A surface that mixes exposed aromatic rings with acidic and basic side chains poses a double problem: a binder must cover the greasy parts without stranding the charges between them. The surface here belonged to a GGDEF domain-containing protein from the Patescibacteria group, and the binder was a 92-residue minibinder with two helices. All structures and outcomes were computed rather than measured, so every verdict on binding is a prediction from a model of the interface.

Target sequence: MIKGAKHKNQLQLRKRQAFEKGLQLATGLKAKKITPERFAKSYAKLRETAIFESMTGFFTNYFFEVELKREISIARRYGTPLCLMVVDLDKLKQINDIYGHSVGNKAIVLLAKIVLQHIREEDIPCRWGGDEFTIILPFTDTNEALLVARRIKGLVDGSQIEIDKKRISISASIGIAKFSPLDSPNTLFKKADKAVYHVKQTQRGEIAVYGSEVRKGLKNKLTLSY

Starting binder, the initial lead: MEDFEEKLEKILKGLVQAHFELQQVKNSKRTAKRLEKWYEKNGVDSEAYRRFRRDRRERERNMKRREKELYKEIQELGEELVEVLKEYFKKQ

Structure prediction before any mutation:
């Protein structure tokens, strides 16, 4: 009895410590400062971050995948145009390596701000990865998507991050794919991603449309058809 | 205690799912409004769109009802979460 009670107490202590550590990681609160009310409030905010990525306020990749499927279903059913745009921040690793992650984060936030200012309320922006943004453009054909991409590109090209009187230029590579009725969410995503990959391998800081020529305002670039 | 961990997990999963669905309802409302506007501008007639318009009032009512249900569910789960946490920290 005494030894069994001590063992049970130690197991219970380990579970409590693991829970409190997980709670601290999930909420950003230290365990001894957590009340039930503060935890509930902090966790409600964290639940919203399962939908929204906290640095940019864009949707998470998880929520985006669900929304892409829904928007594709609408476009297929009603014959409305749909494009997927991928925006990839060029050389983010180099920025992080040279200037630190705080500067890289400023580049990400700046790009997200530019994107947000040039998309419509119905457009669905997501931070897909550390340096990659995806935007669903419902009711948008390729030419309209190119106009959005050119506005974003123009502002990115004219933008700099100022840190201690240093000015750091940023650039982004943009890929666009138009939804075809035979597309799945996965194939549409792969098309847009291939357009970005092609740009990054040949001419970083450009815009490409899957299955057509690259257009950076001044340049035509043939993209791969797969 | 495993019972506490199971209760907490169920509540947190419920809250995440309810917030997730609430955002989907909000986005669906914007899509429906945009679809109507797109068809007005472009004048394309289809059986799918005629059915969509015919069901407009029922669709709007169902989305409004679901939105209300989700807000209520979030509130109830949030209150339950507070109570479960109060019991846990009471034992500290």
């Amino acid at each position: 009895m005494i030894k069994g009670a001590k063992h049970k107490n130690q197991l219970q202590l380990r579970k409590r410590q693991a829970f409190e550590k997980g709670l601290q990681l999930a909420t950003g609160l230290k365990a001894k400062k957590i009340t039930p009310e503060r935890f509930a409030k902090s966790y409600a905010k964290l639940r919203e971050t399962a939908i929204f990525e906290s640095m940019t306020g864009f949707f998470t990749n998880y929520f985006f995948e669900v929304e892409l499927k829904r928007e594709i279903s609408i476009a297929r059913r009603y014959g409305t145009p749909l494009c997927l745009m991928v925006v990839d921040l060029d050389k983010l690793k180099q920025i992080n390596d040279i200037y630190g992650h705080s500067v890289g984060n400023k580049a990400i936030v700046l790009l997200a701000k530019i994107v947000l200012q040039h998309i419509r309320e119905e457009d669905i922006p997501c931070r897909w990865g550390g340096d990659e943004f995806t935007i669903i453009l419902p009711f948008t054909d390729t030419n309209e998507a190119l106009l959005v991409a050119r506005r974003i590109k123009g502002l990115v090209d004219g933008s700099q991050i100022e840190i201690d009187k240093k000015r750091i230029s940023i650039s982004a590579s943009i890929g666009i794919a138009k939804f075809s009725p035979l597309d799945s969410p996965n194939t549409l995503f792969k098309k847009a991603d291939k357009a970005v990959y092609h740009v990054k391998q040949t001419q970083r800081g450009e815009i490409a449309v899957y299955g057509s020529e690259v257009r950076k305002g001044l340049k035509n670039k043939l993209t791969l058809s797969y | 205690m495993e019972d506490f961990e199971e209760k907490l997990e169920k509540i947190l999963k419920g809250l995440v799912q309810a917030h997730f669905e609430l955002q989907q309802v909000k986005n669906s409302k914007r899509t429906a409004k945009r679809l109507e506007k797109w068809y007005e501008k472009n004048g394309v007639d289809s059986e799918a769109y005629r059915r969509f318009r015919r069901d407009r009032r029922e669709r709007e009512r169902n989305m409004k009802r679901r939105e209300k249900e989700l807000y209520k569910e979030i509130q109830e789960l949030g209150e339950e979460l507070v109570e479960v946490l109060k019991e846990y920290f009471k034992k500290q």

In F52V+L81S, the binder's F52 had rested on target Y78, and its L81 on target F39. Predicted binding was about the same. The pose shifted, but both smaller residues kept their partners, suggesting that neither contact required a large side chain.

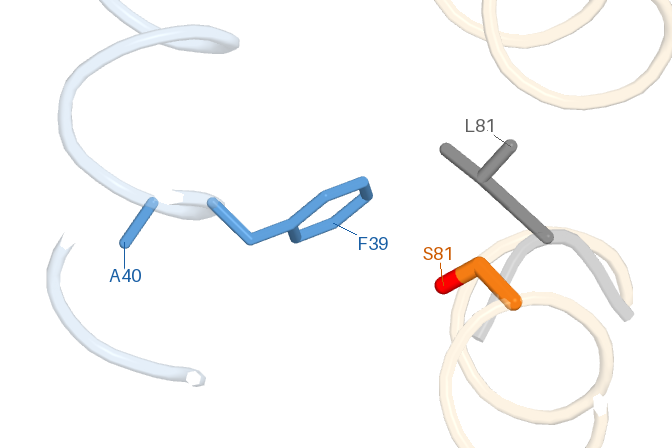
L81S near target F39 and A40, with the old side chain gray, the new one orange and target residues blue. These views use one predicted model apiece and draw its polar contacts as dashes; the text goes by what most predictions agree on, which may be fewer bonds.

E5H+L81M replaced a glutamate with no steady contact and the same leucine on target F39. The pair was predicted to be harmless. H5 reached target F19, and M81 touched target F39 and Y43, but the added contacts earned nothing and the starting design remained the lead.

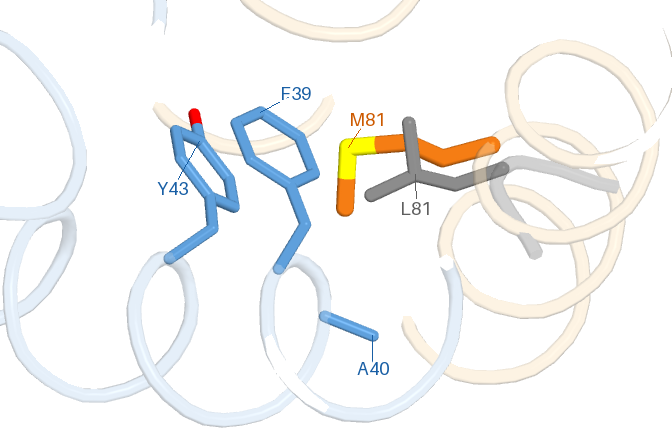
L81M with target F39, A40 and Y43.

F20Y+F52K altered the ring lying against target Y62, F63 and V66, along with the one on target Y78. The predicted loss was large. Y20 touched target I51 but left V66, while K52 stayed on Y78 and binder R59 came near target R77. A hydroxyl in a nonpolar patch, or extra positive charge near an arginine, could have been responsible.

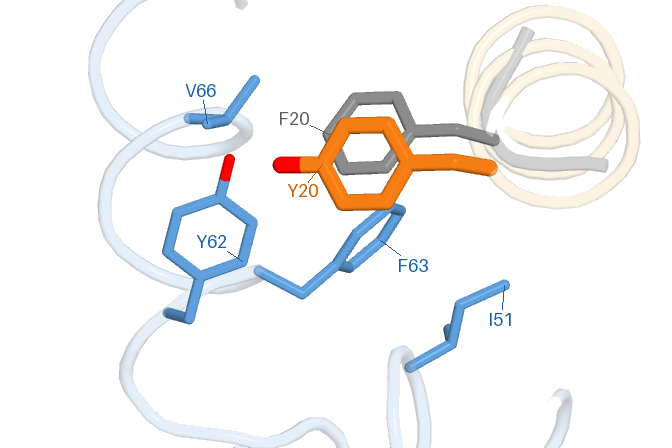
F20Y among target I51, Y62, F63 and V66.

H19K+R34M+A48G changed a hydrogen-bond partner of target R47, a salt-bridge partner of target E122 and an alanine on target Y78. Predicted binding hardly moved. K19 and G48 made only glancing contacts, while M34 still lay on target E122 and F139. Losing the salt bridge may have been offset by removing a positive charge near target R120.

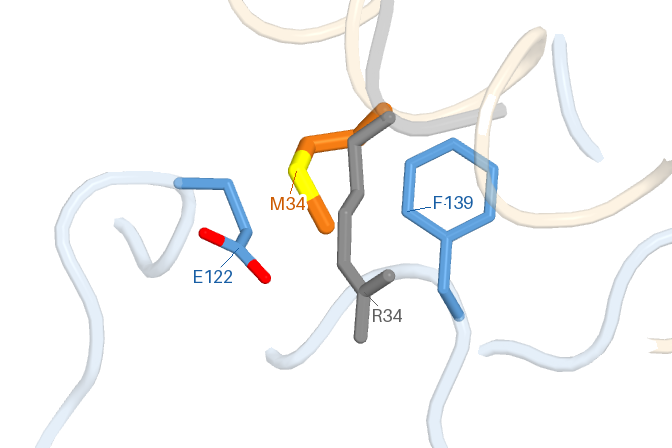
R34M with target E122 and F139, the old binder laid onto the new pose.

In N27D+K86D, the asparagine had hydrogen-bonded to target E67 and the lysine had leaned on target P36. This mutant was predicted to bind worse. The pose shifted and D86 had no steady contact. D27 placed a carboxylate beside that of E67, probably trading a hydrogen bond for repulsion.

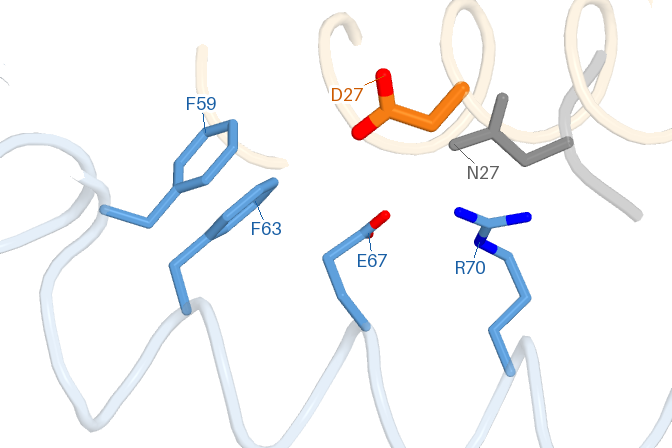
N27D with target F59, F63, E67 and R70.

H19Q+T31R+W38L involved the histidine at target R47, a threonine hydrogen-bonded to target R70 and E71, and a tryptophan covering target T80, P81 and F139. It was far inferior by the score. The model could not place the binder reliably, so contacts offered no explanation, although arginine may have been too bulky for the threonine's place.

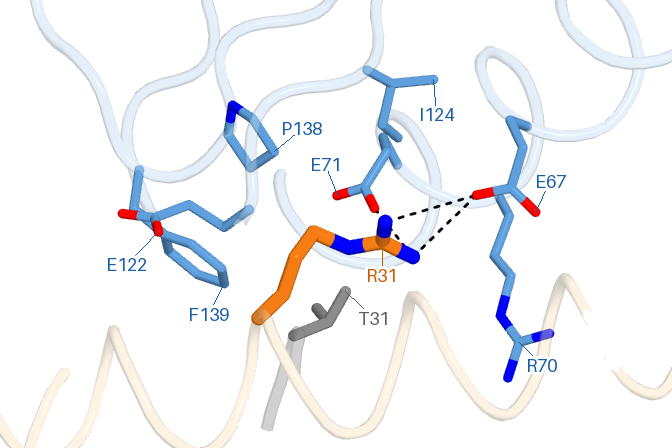
T31R with target residues including R70, E71 and F139.

N27K+L81I revisited the partners of target E67 and F39. Predicted binding was weaker. I81 stayed on F39, but K27 formed no salt bridge with E67, reaching instead to target F59 and the backbone of E121. Since other changes at binder position 81 had been tolerated, loss of the short amide was the likelier cause.

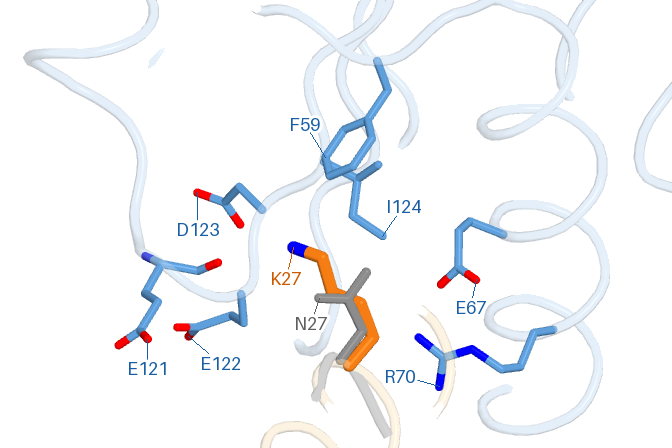
N27K with target residues including F59, E67 and E121.

Q24L+R30I replaced a glutamine on target F63 and an arginine on target E121. Predicted binding was stronger, and this mutant became the current lead. L24 spread across target F63, V66 and E67, I30 touched target E121 and E122, and binder R59 gained a hydrogen bond to target Y78. Leucine plausibly covered the nonpolar patch better than an amide had, though neither substitution was tested alone.

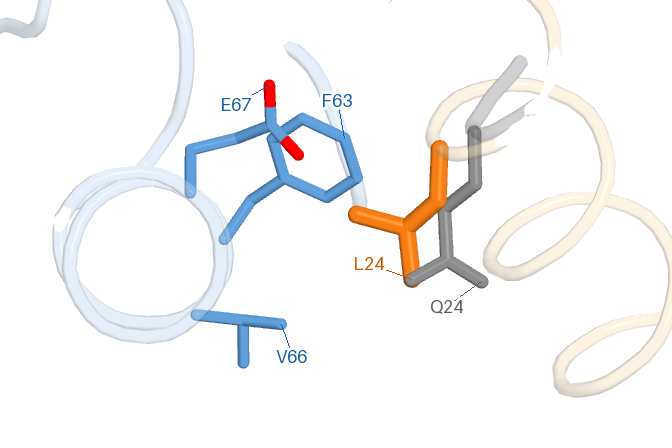
Q24L against target F63, V66 and E67.

On this background, F4Y+L12Q+F89L changed residues touching target F19, target Y43 and R47, and target I34 and P36, respectively. The set was neutral by the score and was not kept. Y4 held its contact, whereas Q12 and L89 only grazed the target, suggesting that this end of the interface contributed little in that pose.

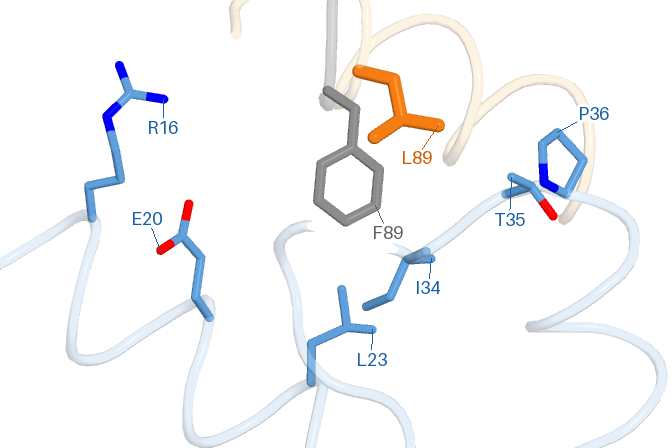
F89L with target residues including I34 and P36.

In L35A+R51D+L85I, L35 had spanned target Y78 and F139, R51 had hydrogen-bonded to the backbone of target R77, and L85 had touched target P36 and F39. The mutant was predicted to bind much worse. I85 kept its partners, but D51 lost the hydrogen bond and A35 no longer reached Y78. Shortening the leucine may have left a gap between the aromatic rings.

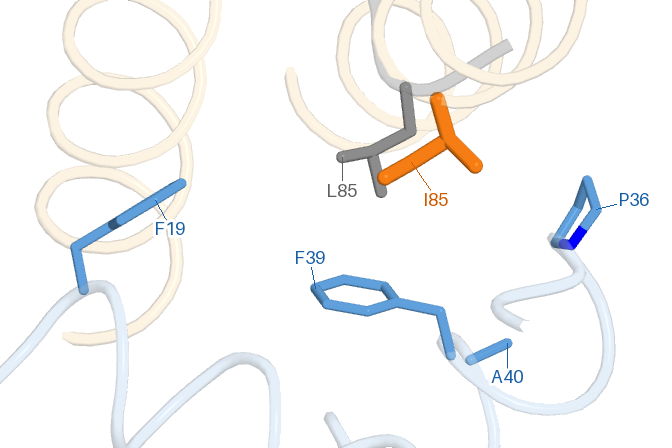
L85I with target F19, P36, F39 and A40.

F20M+Q23E+L35I altered two residues on the patch around target I51 and F63, plus the leucine between target Y78 and F139. A large predicted loss followed. M20 lost target V66, E23 lost target I51 and F52, and I35 lost Y78. Poorer packing and a charge among hydrophobic groups were both plausible causes.

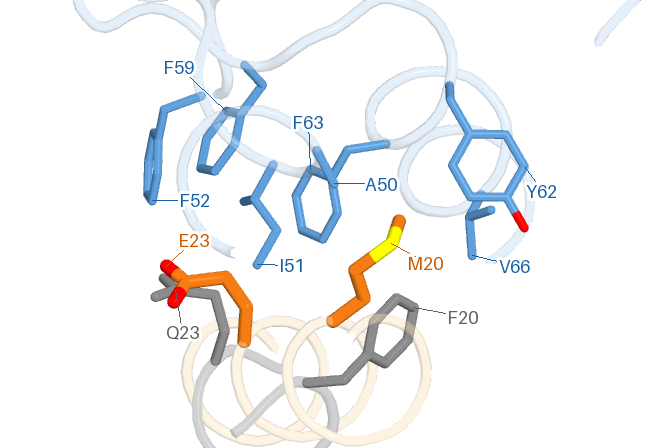
F20M+Q23E with target residues including I51, F52, F59, F63 and V66.

L24R+L35V+Y88F changed the leucine on target F63, V66 and E67, the leucine on target Y78 and F139, and a tyrosine on target R16 and F19. Predicted binding was far weaker. In a shifted pose, R24 lay on F63 and V66 without pairing with E67, and F88 had no steady partner. V35, like alanine and isoleucine, missed Y78, hinting that leucine's reach mattered.

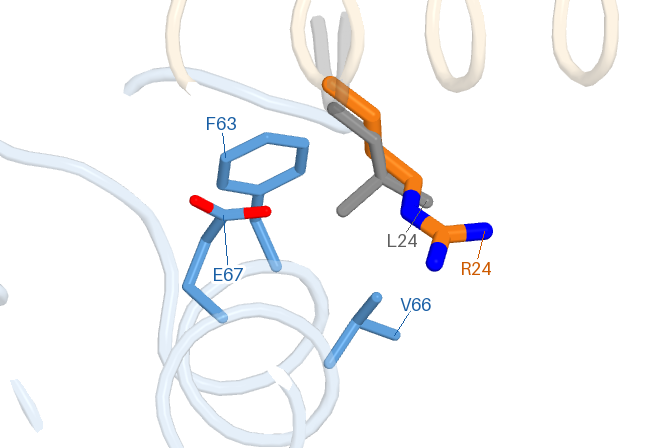
L24R with target F63, V66 and E67.

E5K+W38Y replaced the unengaged glutamate and the tryptophan over target T80, P81 and F139. The substitutions were predicted to be harmless, and the current lead stood. K5 merely brushed the target, while Y38 kept the tryptophan's partners, so a smaller aromatic face apparently sufficed.

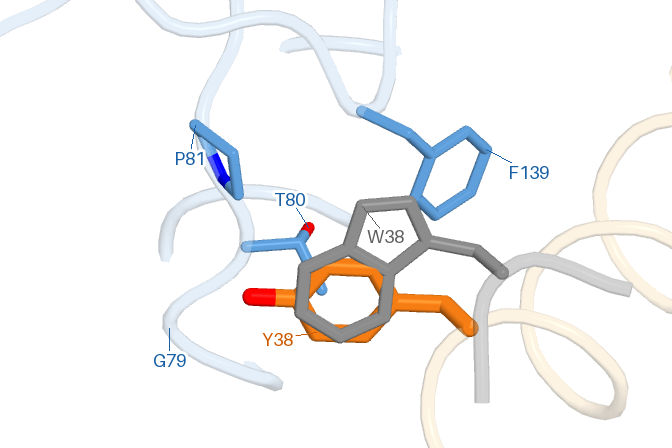
W38Y over target G79, T80, P81 and F139.

S28P+R51N removed side chains hydrogen-bonded to target R70 and to the backbone of target R77. The pair was predicted to be very harmful. No dependable pose emerged. Proline lacks the backbone NH that a helix needs, and may have distorted the binder's first helix in the middle of the interface.

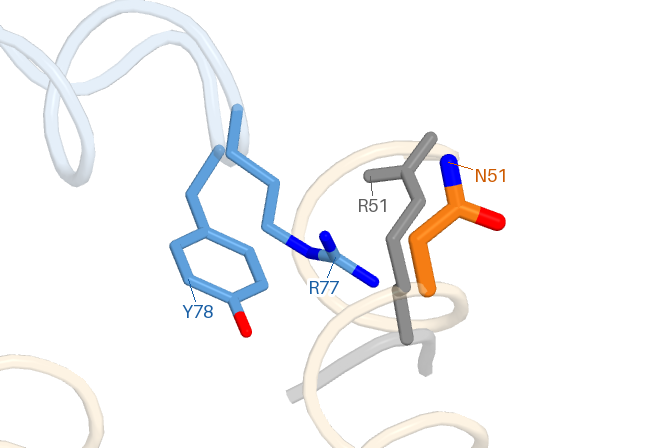
R51N with target R77 and Y78.

In F4I+R51E+L85Y, the original residues had touched target F19, target R77, and target P36 and F39, respectively. The mutant was level with the current lead by the score and was set aside. The pose shifted, I4 and Y85 made little contact, and E51 formed a salt bridge with R77 while binder D55 lost its own. Arginine at 51 thus seemed dispensable, which pointed to its companion substitutions in the earlier losses.

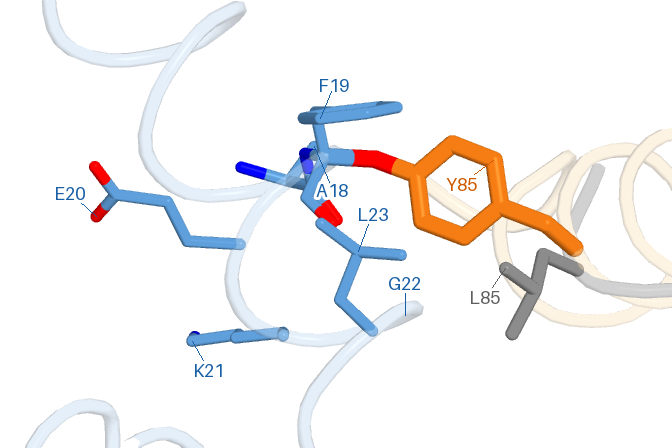
L85Y near target residues A18 to L23, the old binder laid onto the new pose.

N27G+Y39L replaced hydrogen-bond partners of target E67 and of the target Y78 backbone. The result was a predicted loss. Both bonds vanished, leaving G27 just skimming target R70 and L39 skimming Y78. Either could have mattered, and glycine also tends to destabilize helices.

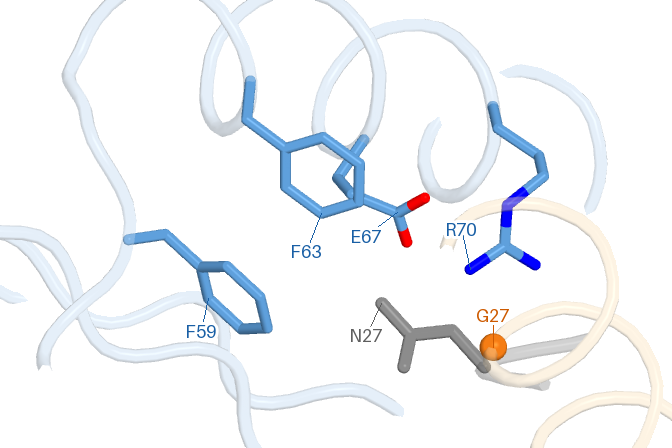
N27G with target F59, F63, E67 and R70.

E9W+H19D+L81F changed a glutamate with no steady contact, a histidine that in the current lead only grazed target R47, E48 and I51, and a leucine then resting on target A40. This mutant was predicted to bind better and became the current lead. The pose shifted, and W9 settled among target Q24, L29, A31, I34 and L46. D19 formed a salt bridge with target R47 and a hydrogen bond to target Y43, while F81 lay on target F39. New hydrophobic burial and charge pairing probably helped, but their shares could not be separated.

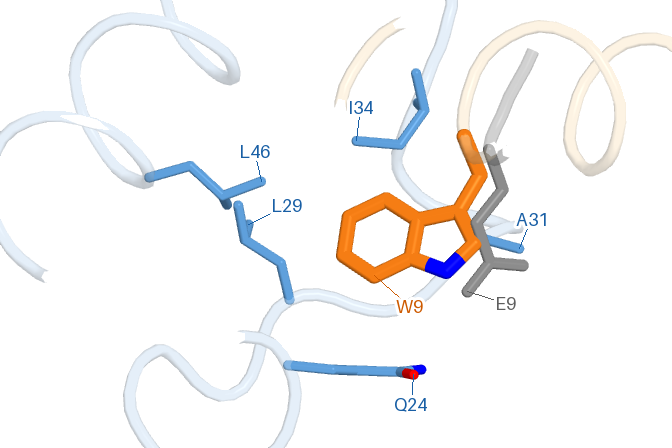
E9W among target Q24, L29, A31, I34 and L46, the old binder laid onto the new pose.

The best design therefore carried Q24L+R30I and E9W+H19D+L81F. It had a confidently modelled interface and was predicted to bind far better than the start.

Final binder: MEDFEEKLWKILKGLVQADFELQLVKNSKITAKRLEKWYEKNGVDSEAYRRFRRDRRERERNMKRREKELYKEIQELGEEFVEVLKEYFKKQ

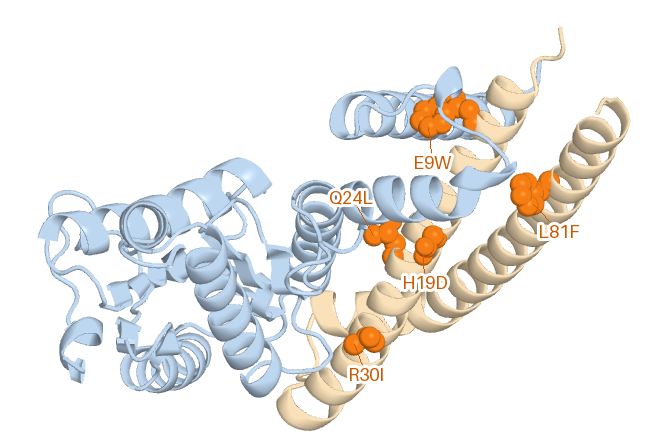
The final complex, with the target pale blue, the binder pale orange and side chains that differ from the start as orange spheres.

The predictions favored a binder whose first helix covered a series of hydrophobic patches, although every mutant combined substitutions and single-position preferences remained inferences. Binder F20 and L24, with a neutral Q23, suited the patch around target I51, F63 and V66. Binder L35 spanned target Y78 and F139, with an aromatic residue at 38 over target P81. A large ring at binder position 9 suited the pocket by target L29, I34 and L46.

Among polar contacts, the models favored asparagine at binder position 27 facing target E67, aspartate at 19 facing target R47, and retention of T31 by target E71 and Y39 by the target Y78 backbone. Binder positions 4, 5, 81 and 85 were comparatively permissive. Predicted losses accompanied added polarity or charge at 20, 23 and 24, methionine at 20, shorter or beta-branched residues at 35, every replacement tried at 27, arginine at 31, and proline within the contacting helix.